Client: What surface does the binder cover on the target, a DUF4878 domain-containing protein from Corallincola?

Consultant: Its two helices lie over a short, partly hydrophobic target helix and the neighbouring polar loops and strands. All structures and binding outcomes here are computed, not measured.

Client: These are the sequences.

Target: MKARRINALISLLCAFLLLTGCEEKVSTPEQAAIDFFAAIYIRADVNEATKYCMPELAELLVHYRSAHSVKRHVVGLSMNDVELTLSDTDADFFRKVATQAQVTVHFKGKIDGGVREDERTVIVVKKGLEWYVESIKPDIFMTNG

Starting binder: SDLQERLQALYRVYQRLKDIHRYLRRGHPGDRAAQEAVARAQEALRDYMYRLFLQYEREEEQQ

A model of the two together, with the target as the first chain:
Amino acid sequence: MKARRINALISLLCAFLLLTGCEEKVSTPEQAAIDFFAAIYIRADVNEATKYCMPELAELLVHYRSAHSVKRHVVGLSMNDVELTLSDTDADFFRKVATQAQVTVHFKGKIDGGVREDERTVIVVKKGLEWYVESIKPDIFMTNG
Amino acid sequence: SDLQERLQALYRVYQRLKDIHRYLRRGHPGDRAAQEAVARAQEALRDYMYRLFLQYEREEEQQ
Repeated sequence: MKARRINALISLLCAFLLLTGCEEKVSTPEQAAIDFFAAIYIRADVNEATKYCMPELAELLVHYRSAHSVKRHVVGLSMNDVELTLSDTDADFFRKVATQAQVTVHFKGKIDGGVREDERTVIVVKKGLEWYVESIKPDIFMTNG
Repeated sequence: SDLQERLQALYRVYQRLKDIHRYLRRGHPGDRAAQEAVARAQEALRDYMYRLFLQYEREEEQQ
């Protein structure tokens, strides 16, 4: 019983130490886009998502409150069990001269129990040395797979 | 600089080519010739932008 309490305290301390690293600013357009969507689709944490975006988009996220509502009304993609990858990492050199970039994120997950793939493109902007999601481009297609 | 502005403008054009390629790939999957033609244009523009970027870096080093 004492060993279980000590292990629980060690686990809590380790979790606390990991949480202290979660407030890092994102320094690349790709990382900002991935972190933004991961906060919504993987961690279901709208407050976290607001840290990765410009104020106007952050206010819109807060308006909808829940990750479920944000998926439906802001992203337009009600997908579950999502894996996120970069569809194209194409102009690494451009980051050094750009104040705006576009990042396309590939989604693989489930809609109504069926496996689906889709993509979303975000506009990201540089503010100081940090990149933030400014807007989600309108989806040309709402296709599954 | 003028090169920086030019690169930013070309990047916007490049992103529109990516959008067209995505439209063709997802909305017209059977038209591989059109998809490949746009992909070739996209690659050519990327290569040109990279050469301009190298020129931009040289000019910044001279300042």

The first trial is I20->A, at a site in binder helix 1 with no steady target contact. What happens?

Consultant: It is predicted to be harmless. Alanine makes no contact either, and although binder R22 loses its salt bridge to target E119, the parent sequence, our best so far, stays.

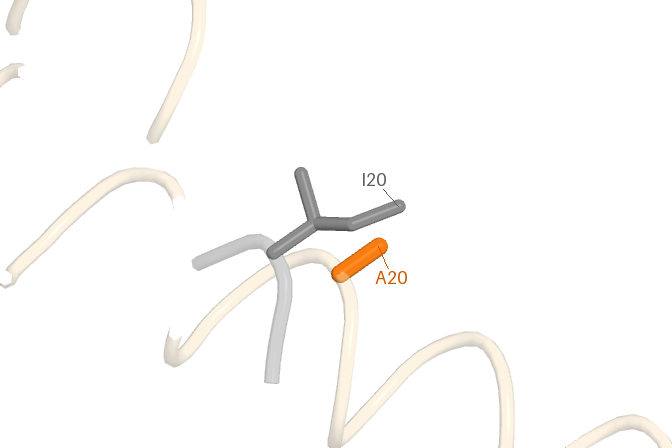
Binder I20->A, with no target residue near enough to draw; close-ups show old side chains gray, new ones orange and target residues blue. These views use one predicted model apiece and draw its polar contacts as dashes; only those that persist from model to model count as bonds in the text.

Client: And Q42->N, in helix 2, where glutamine has no regular target partner?

Consultant: The modelled interaction is about the same, so the parent stays. Asparagine also finds no partner, which probably explains the tolerance.

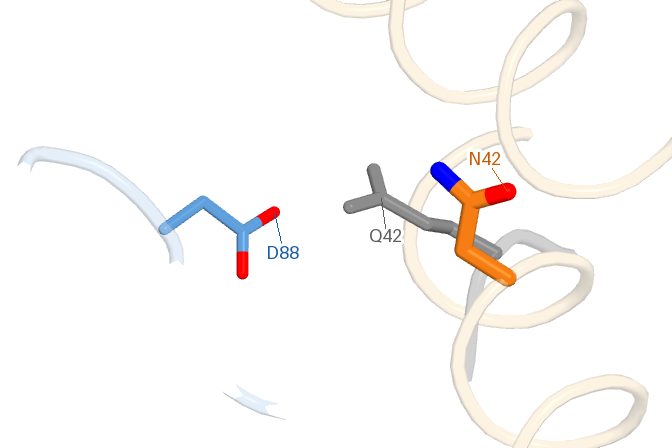
Binder Q42->N near target D88.

Client: In helix 1, Q15 lies against target Q102 and R26 pairs with target D118. What about Q15->K/R26->W?

Consultant: That is inferior by the score and is dropped. The binder has no reliable placement. Losing the charge pair may matter, but either mutation could be responsible.

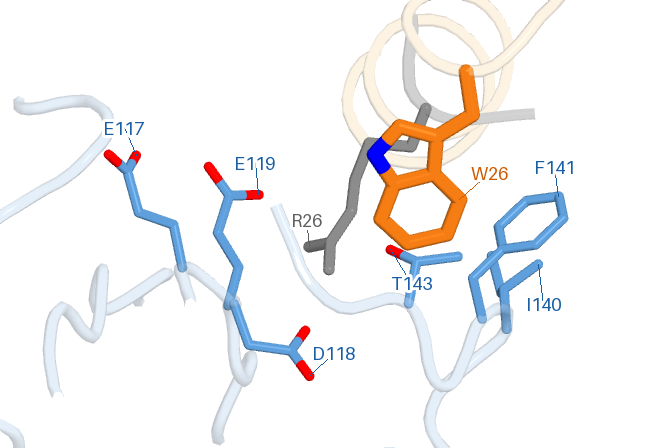
Binder R26->W, overlaid on the earlier pose, near target D118, E119 and F141.

Client: R16 has no steady contact, while R46 in helix 2 touches target D90. How does R16->E/R46->E fare?

Consultant: It is predicted to strengthen binding and becomes the parent sequence. E16 hydrogen-bonds to target Q102 and forms a salt bridge with target K137, while E46 rests on target F94. An acid plausibly suits that lysine better than arginine does, though the credit cannot be divided.

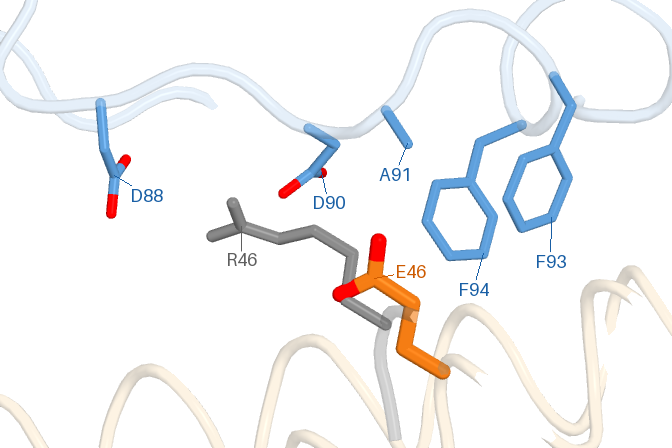
Binder R46->E near target D90, F93 and F94.

Client: What of Y23->V/Y50->W? These tyrosines touch target F141 and F93, respectively.

Consultant: Predicted binding hardly changes, and the parent stays. Each replacement keeps the same partner, suggesting that these hydrophobic contacts allow some variation in size.

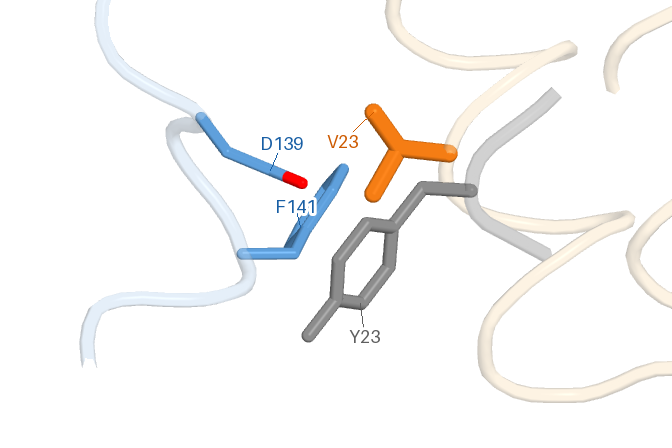
Binder Y23->V beside target D139 and F141.

Client: Y11 hydrogen-bonds to target D90 and nestles against target F94, A98 and A101. F53, in helix 2, covers target F93, K96 and V97. What does Y11->L/F53->L do?

Consultant: It is predicted to be harmful and is discarded. No dependable pose emerges. Leucine lacks both the broad ring and tyrosine's hydroxyl, so the fit may suffer at either site.

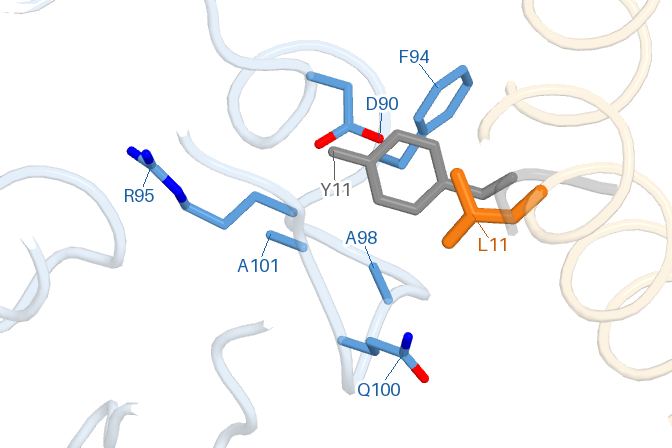
Binder Y11->L among target D90, F94, A98 and A101.

Client: And M49->S, where the helix 2 methionine meets target F93 and F94?

Consultant: The modelled interaction gets much stronger, making this the parent sequence. Serine still touches both rings, while binder E46 leaves F94. The contacts do not explain so large a gain; perhaps a small side chain relieves crowding.

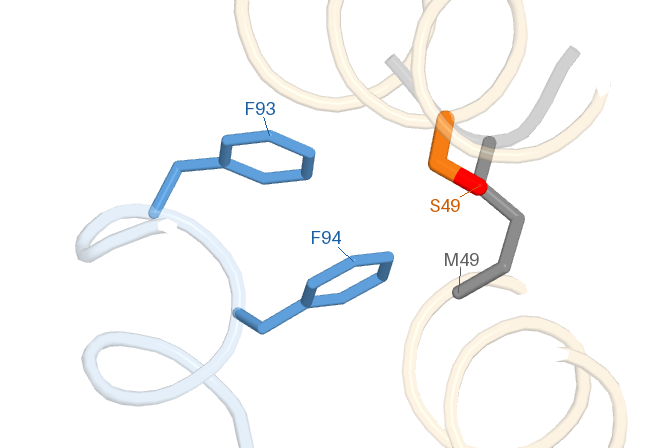
Binder M49->S against target F93 and F94.

Client: Q8 hydrogen-bonds to the backbone of target V97, and Q15 to target D90 and the Q102 backbone. How about Q8->N/Q15->R?

Consultant: It is far inferior by the score and is not kept. N8 only grazes the target, and R15 bonds to target Q100 instead, still touching Q102. Asparagine may be too short and arginine too long for the original bonds, but neither is tested alone.

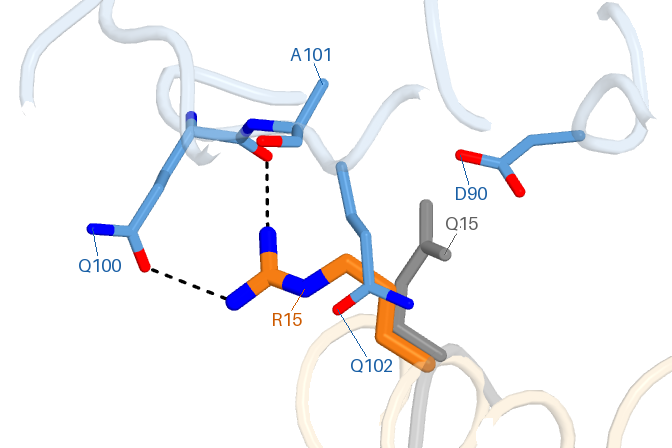
Binder Q15->R near target D90, Q100 and Q102.

Client: R22 pairs with target E119 and hydrogen-bonds to target T104, while E46 now touches target F93. What comes of R22->D/E46->D?

Consultant: The pair is predicted to weaken binding, so the parent stays. D22 has no lasting contact, D46 scarcely reaches the target, and binder E16 loses its bonds. A short acid facing E119 is a plausible cause, though position 46 may contribute.

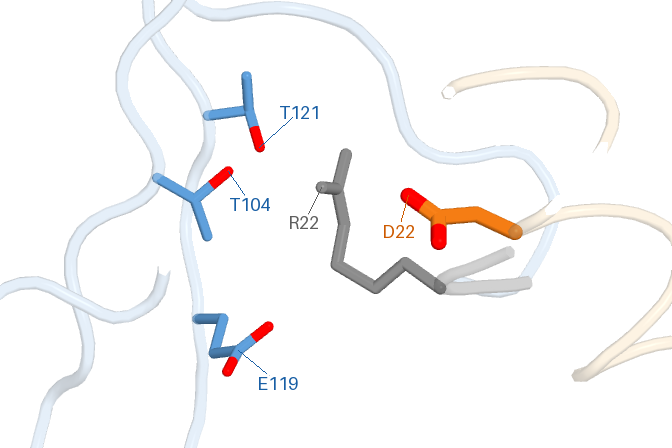
Binder R22->D near target T104, E119 and T121.

Client: What about K18->Q, in helix 1, where lysine forms a salt bridge with target D90?

Consultant: The modelled interaction gets weaker, and lysine stays. Glutamine hydrogen-bonds to D90, but a neutral amide probably cannot replace a positive charge beside this acidic loop.

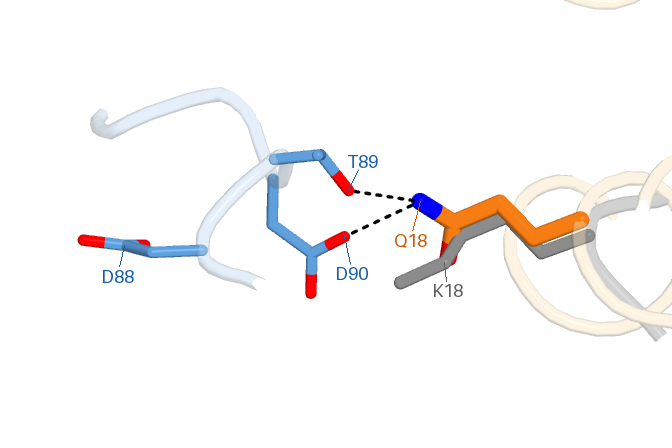
Binder K18->Q beside target D88, T89 and D90.

Client: And F53->I, at the ring lying over target F93, K96 and V97?

Consultant: It is predicted to weaken binding greatly and is dropped. The binder cannot be placed with confidence. Hydrophobicity alone seems insufficient: branched isoleucine probably cannot cover this patch as a flat ring does.

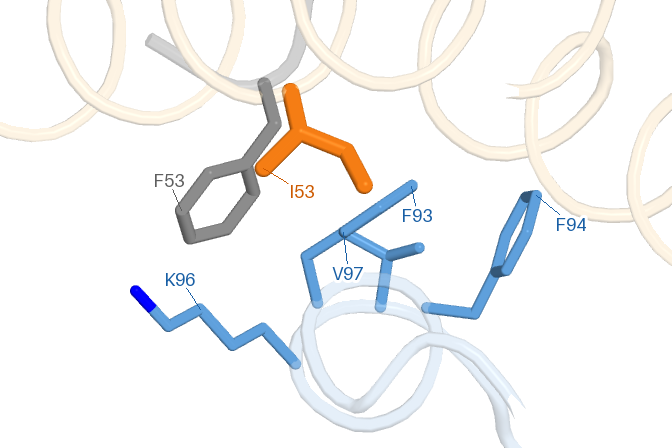
Binder F53->I near target F93, F94, K96 and V97.

Client: How does K18->Q/F53->Y do, changing the partner of target D90 and that same ring?

Consultant: It is inferior by the score, so the parent stays. Q18 touches target D88 and hydrogen-bonds to D90, and Y53 keeps all of phenylalanine's partners. K18->Q alone already lowers predicted binding, so tyrosine may be tolerated.

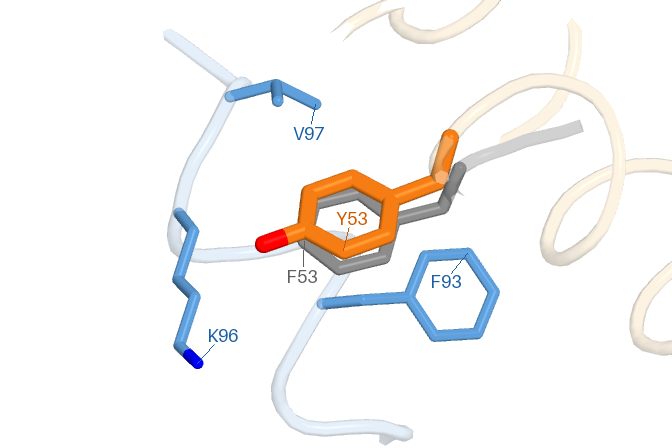
Binder F53->Y against target F93, K96 and V97.

Client: In helix 1, Q4 just brushes target V97 and Y14 rests on target F94. What does Q4->K/Y14->W give?

Consultant: It is predicted to be helpful and becomes the parent sequence. K4 remains peripheral, while W14 spans target D90 and F94. The larger ring's coverage is a likely reason, although no variant separates the mutations.

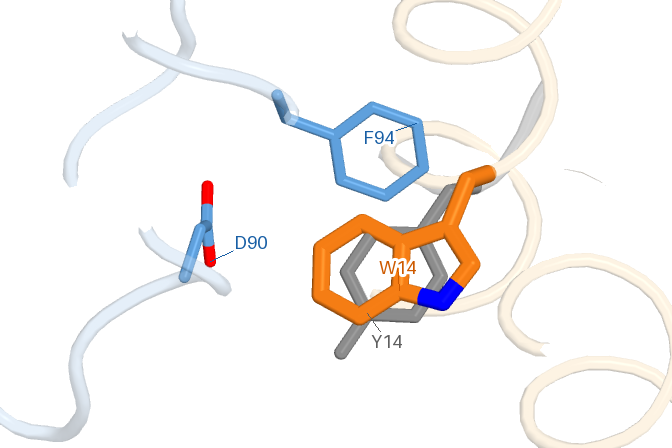
Binder Y14->W against target D90 and F94.

Client: L7 in helix 1 touches target V97, and K18 now pairs with both target D88 and D90. What about L7->V/K18->Q?

Consultant: The modelled interaction gets weaker, and neither is kept. V7 touches target F94 and V97, Q18 makes a hydrogen bond to D88, and binder E16 loses its partners. The missing charge could suffice, leaving valine's effect unclear.

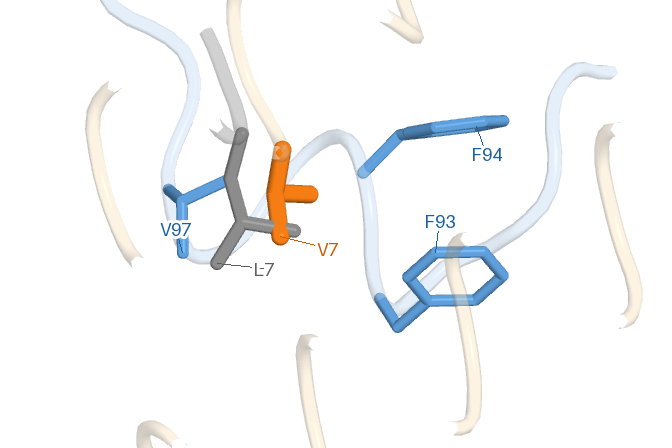
Binder L7->V near target F93, F94 and V97.

Client: And A33->E, at a helix 2 position without steady target contact?

Consultant: It is about level by the score, so the parent stays. Glutamate also remains clear of the target, presumably too distant for its charge to matter.

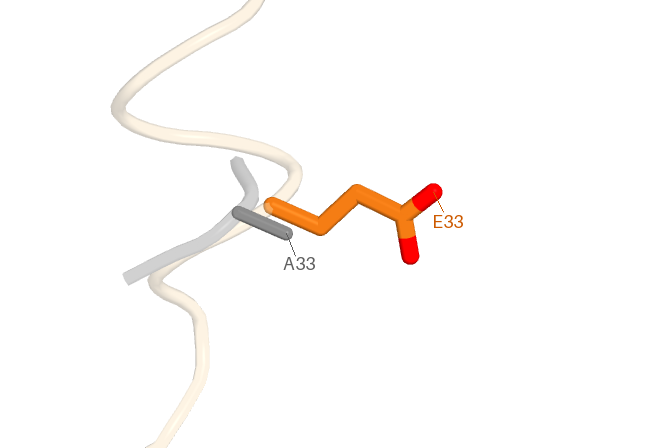
Binder A33->E, with no target residue within drawing range.

Client: What does K18->Y do in place of the lysine bridging target D88 and D90?

Consultant: It is predicted to be harmful and is set aside. Tyrosine instead touches and hydrogen-bonds to target T104, and binder E16 loses its bonds. As with glutamine, neutral contacts apparently fail to make up for the salt bridges.

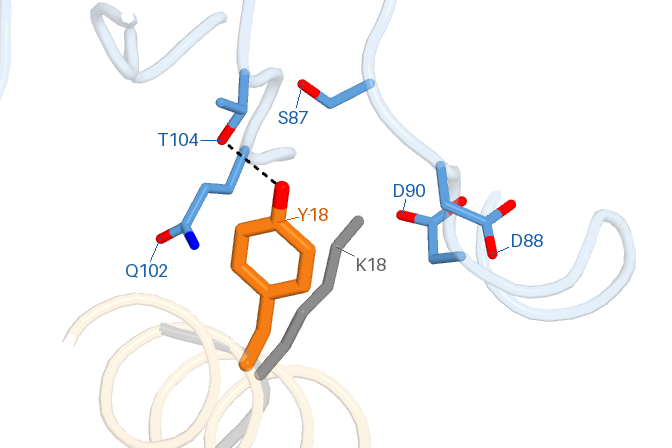
Binder K18->Y near target D88, D90 and T104.

Client: R12 in helix 1 only skims target Q100, and K18 holds target D88 and D90. How does R12->L/K18->Q fare?

Consultant: This is predicted to weaken binding, so the parent stays. L12 settles against Q100, while Q18 merely touches D88. The lost charge is again the likely cost, and leucine's own effect is unresolved.

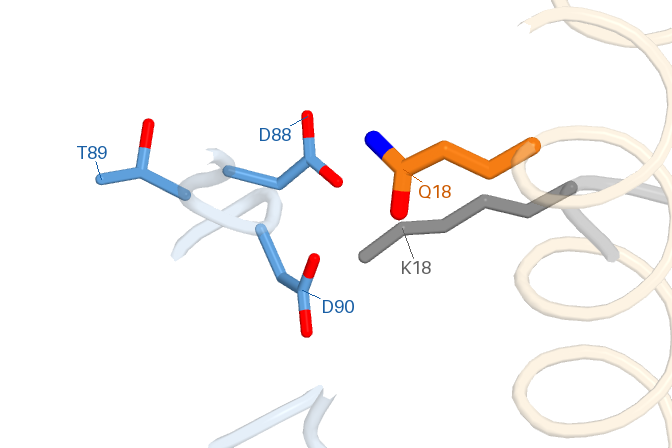
Binder K18->Q near target D88, T89 and D90.

Client: Which design is best overall?

Consultant: The one carrying Q4->K/Y14->W/R16->E/R46->E/M49->S. It is far superior to the start by the score, and its predicted interface is confident.

Final binder: SDLKERLQALYRVWQELKDIHRYLRRGHPGDRAAQEAVARAQEALEDYSYRLFLQYEREEEQQ

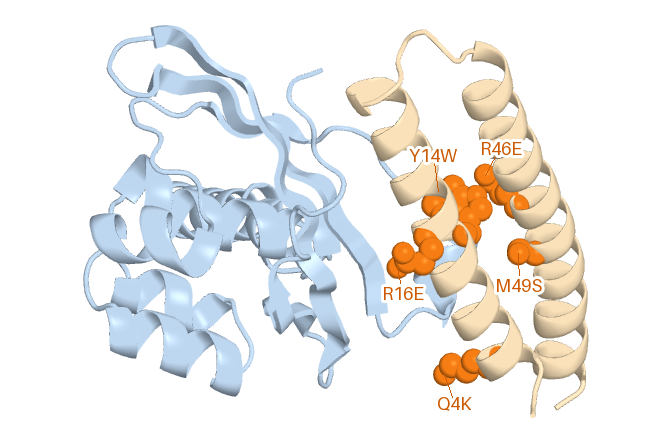
The final complex, with the target pale blue, the binder pale orange and side chains that differ from the start as orange spheres.

Client: So what does this target want from a binder?

Consultant: Around target F93, F94 and V97, the predictions favor aromatic rings at binder positions 11, 14 and 53, with a small serine at 49. The evidence is direct for F53 and S49; Y11 and W14 are supported only by paired mutations and their contacts.

Along helix 1, they favor complementary charges: K18 for target D88 and D90, R22 and R26 for target E119 and D118, and E16 and D19 for target K137. Of these, only K18 is tested alone. The glutamines at 8 and 15 also look worth keeping, while positions 20, 23, 33, 42 and 50 tolerate the substitutions tried.

The predictions argue against neutralizing K18, putting a branched aliphatic residue at 53 or restoring methionine at 49. Less certainly, they also discourage an acid at 22 and a shorter side chain at 8.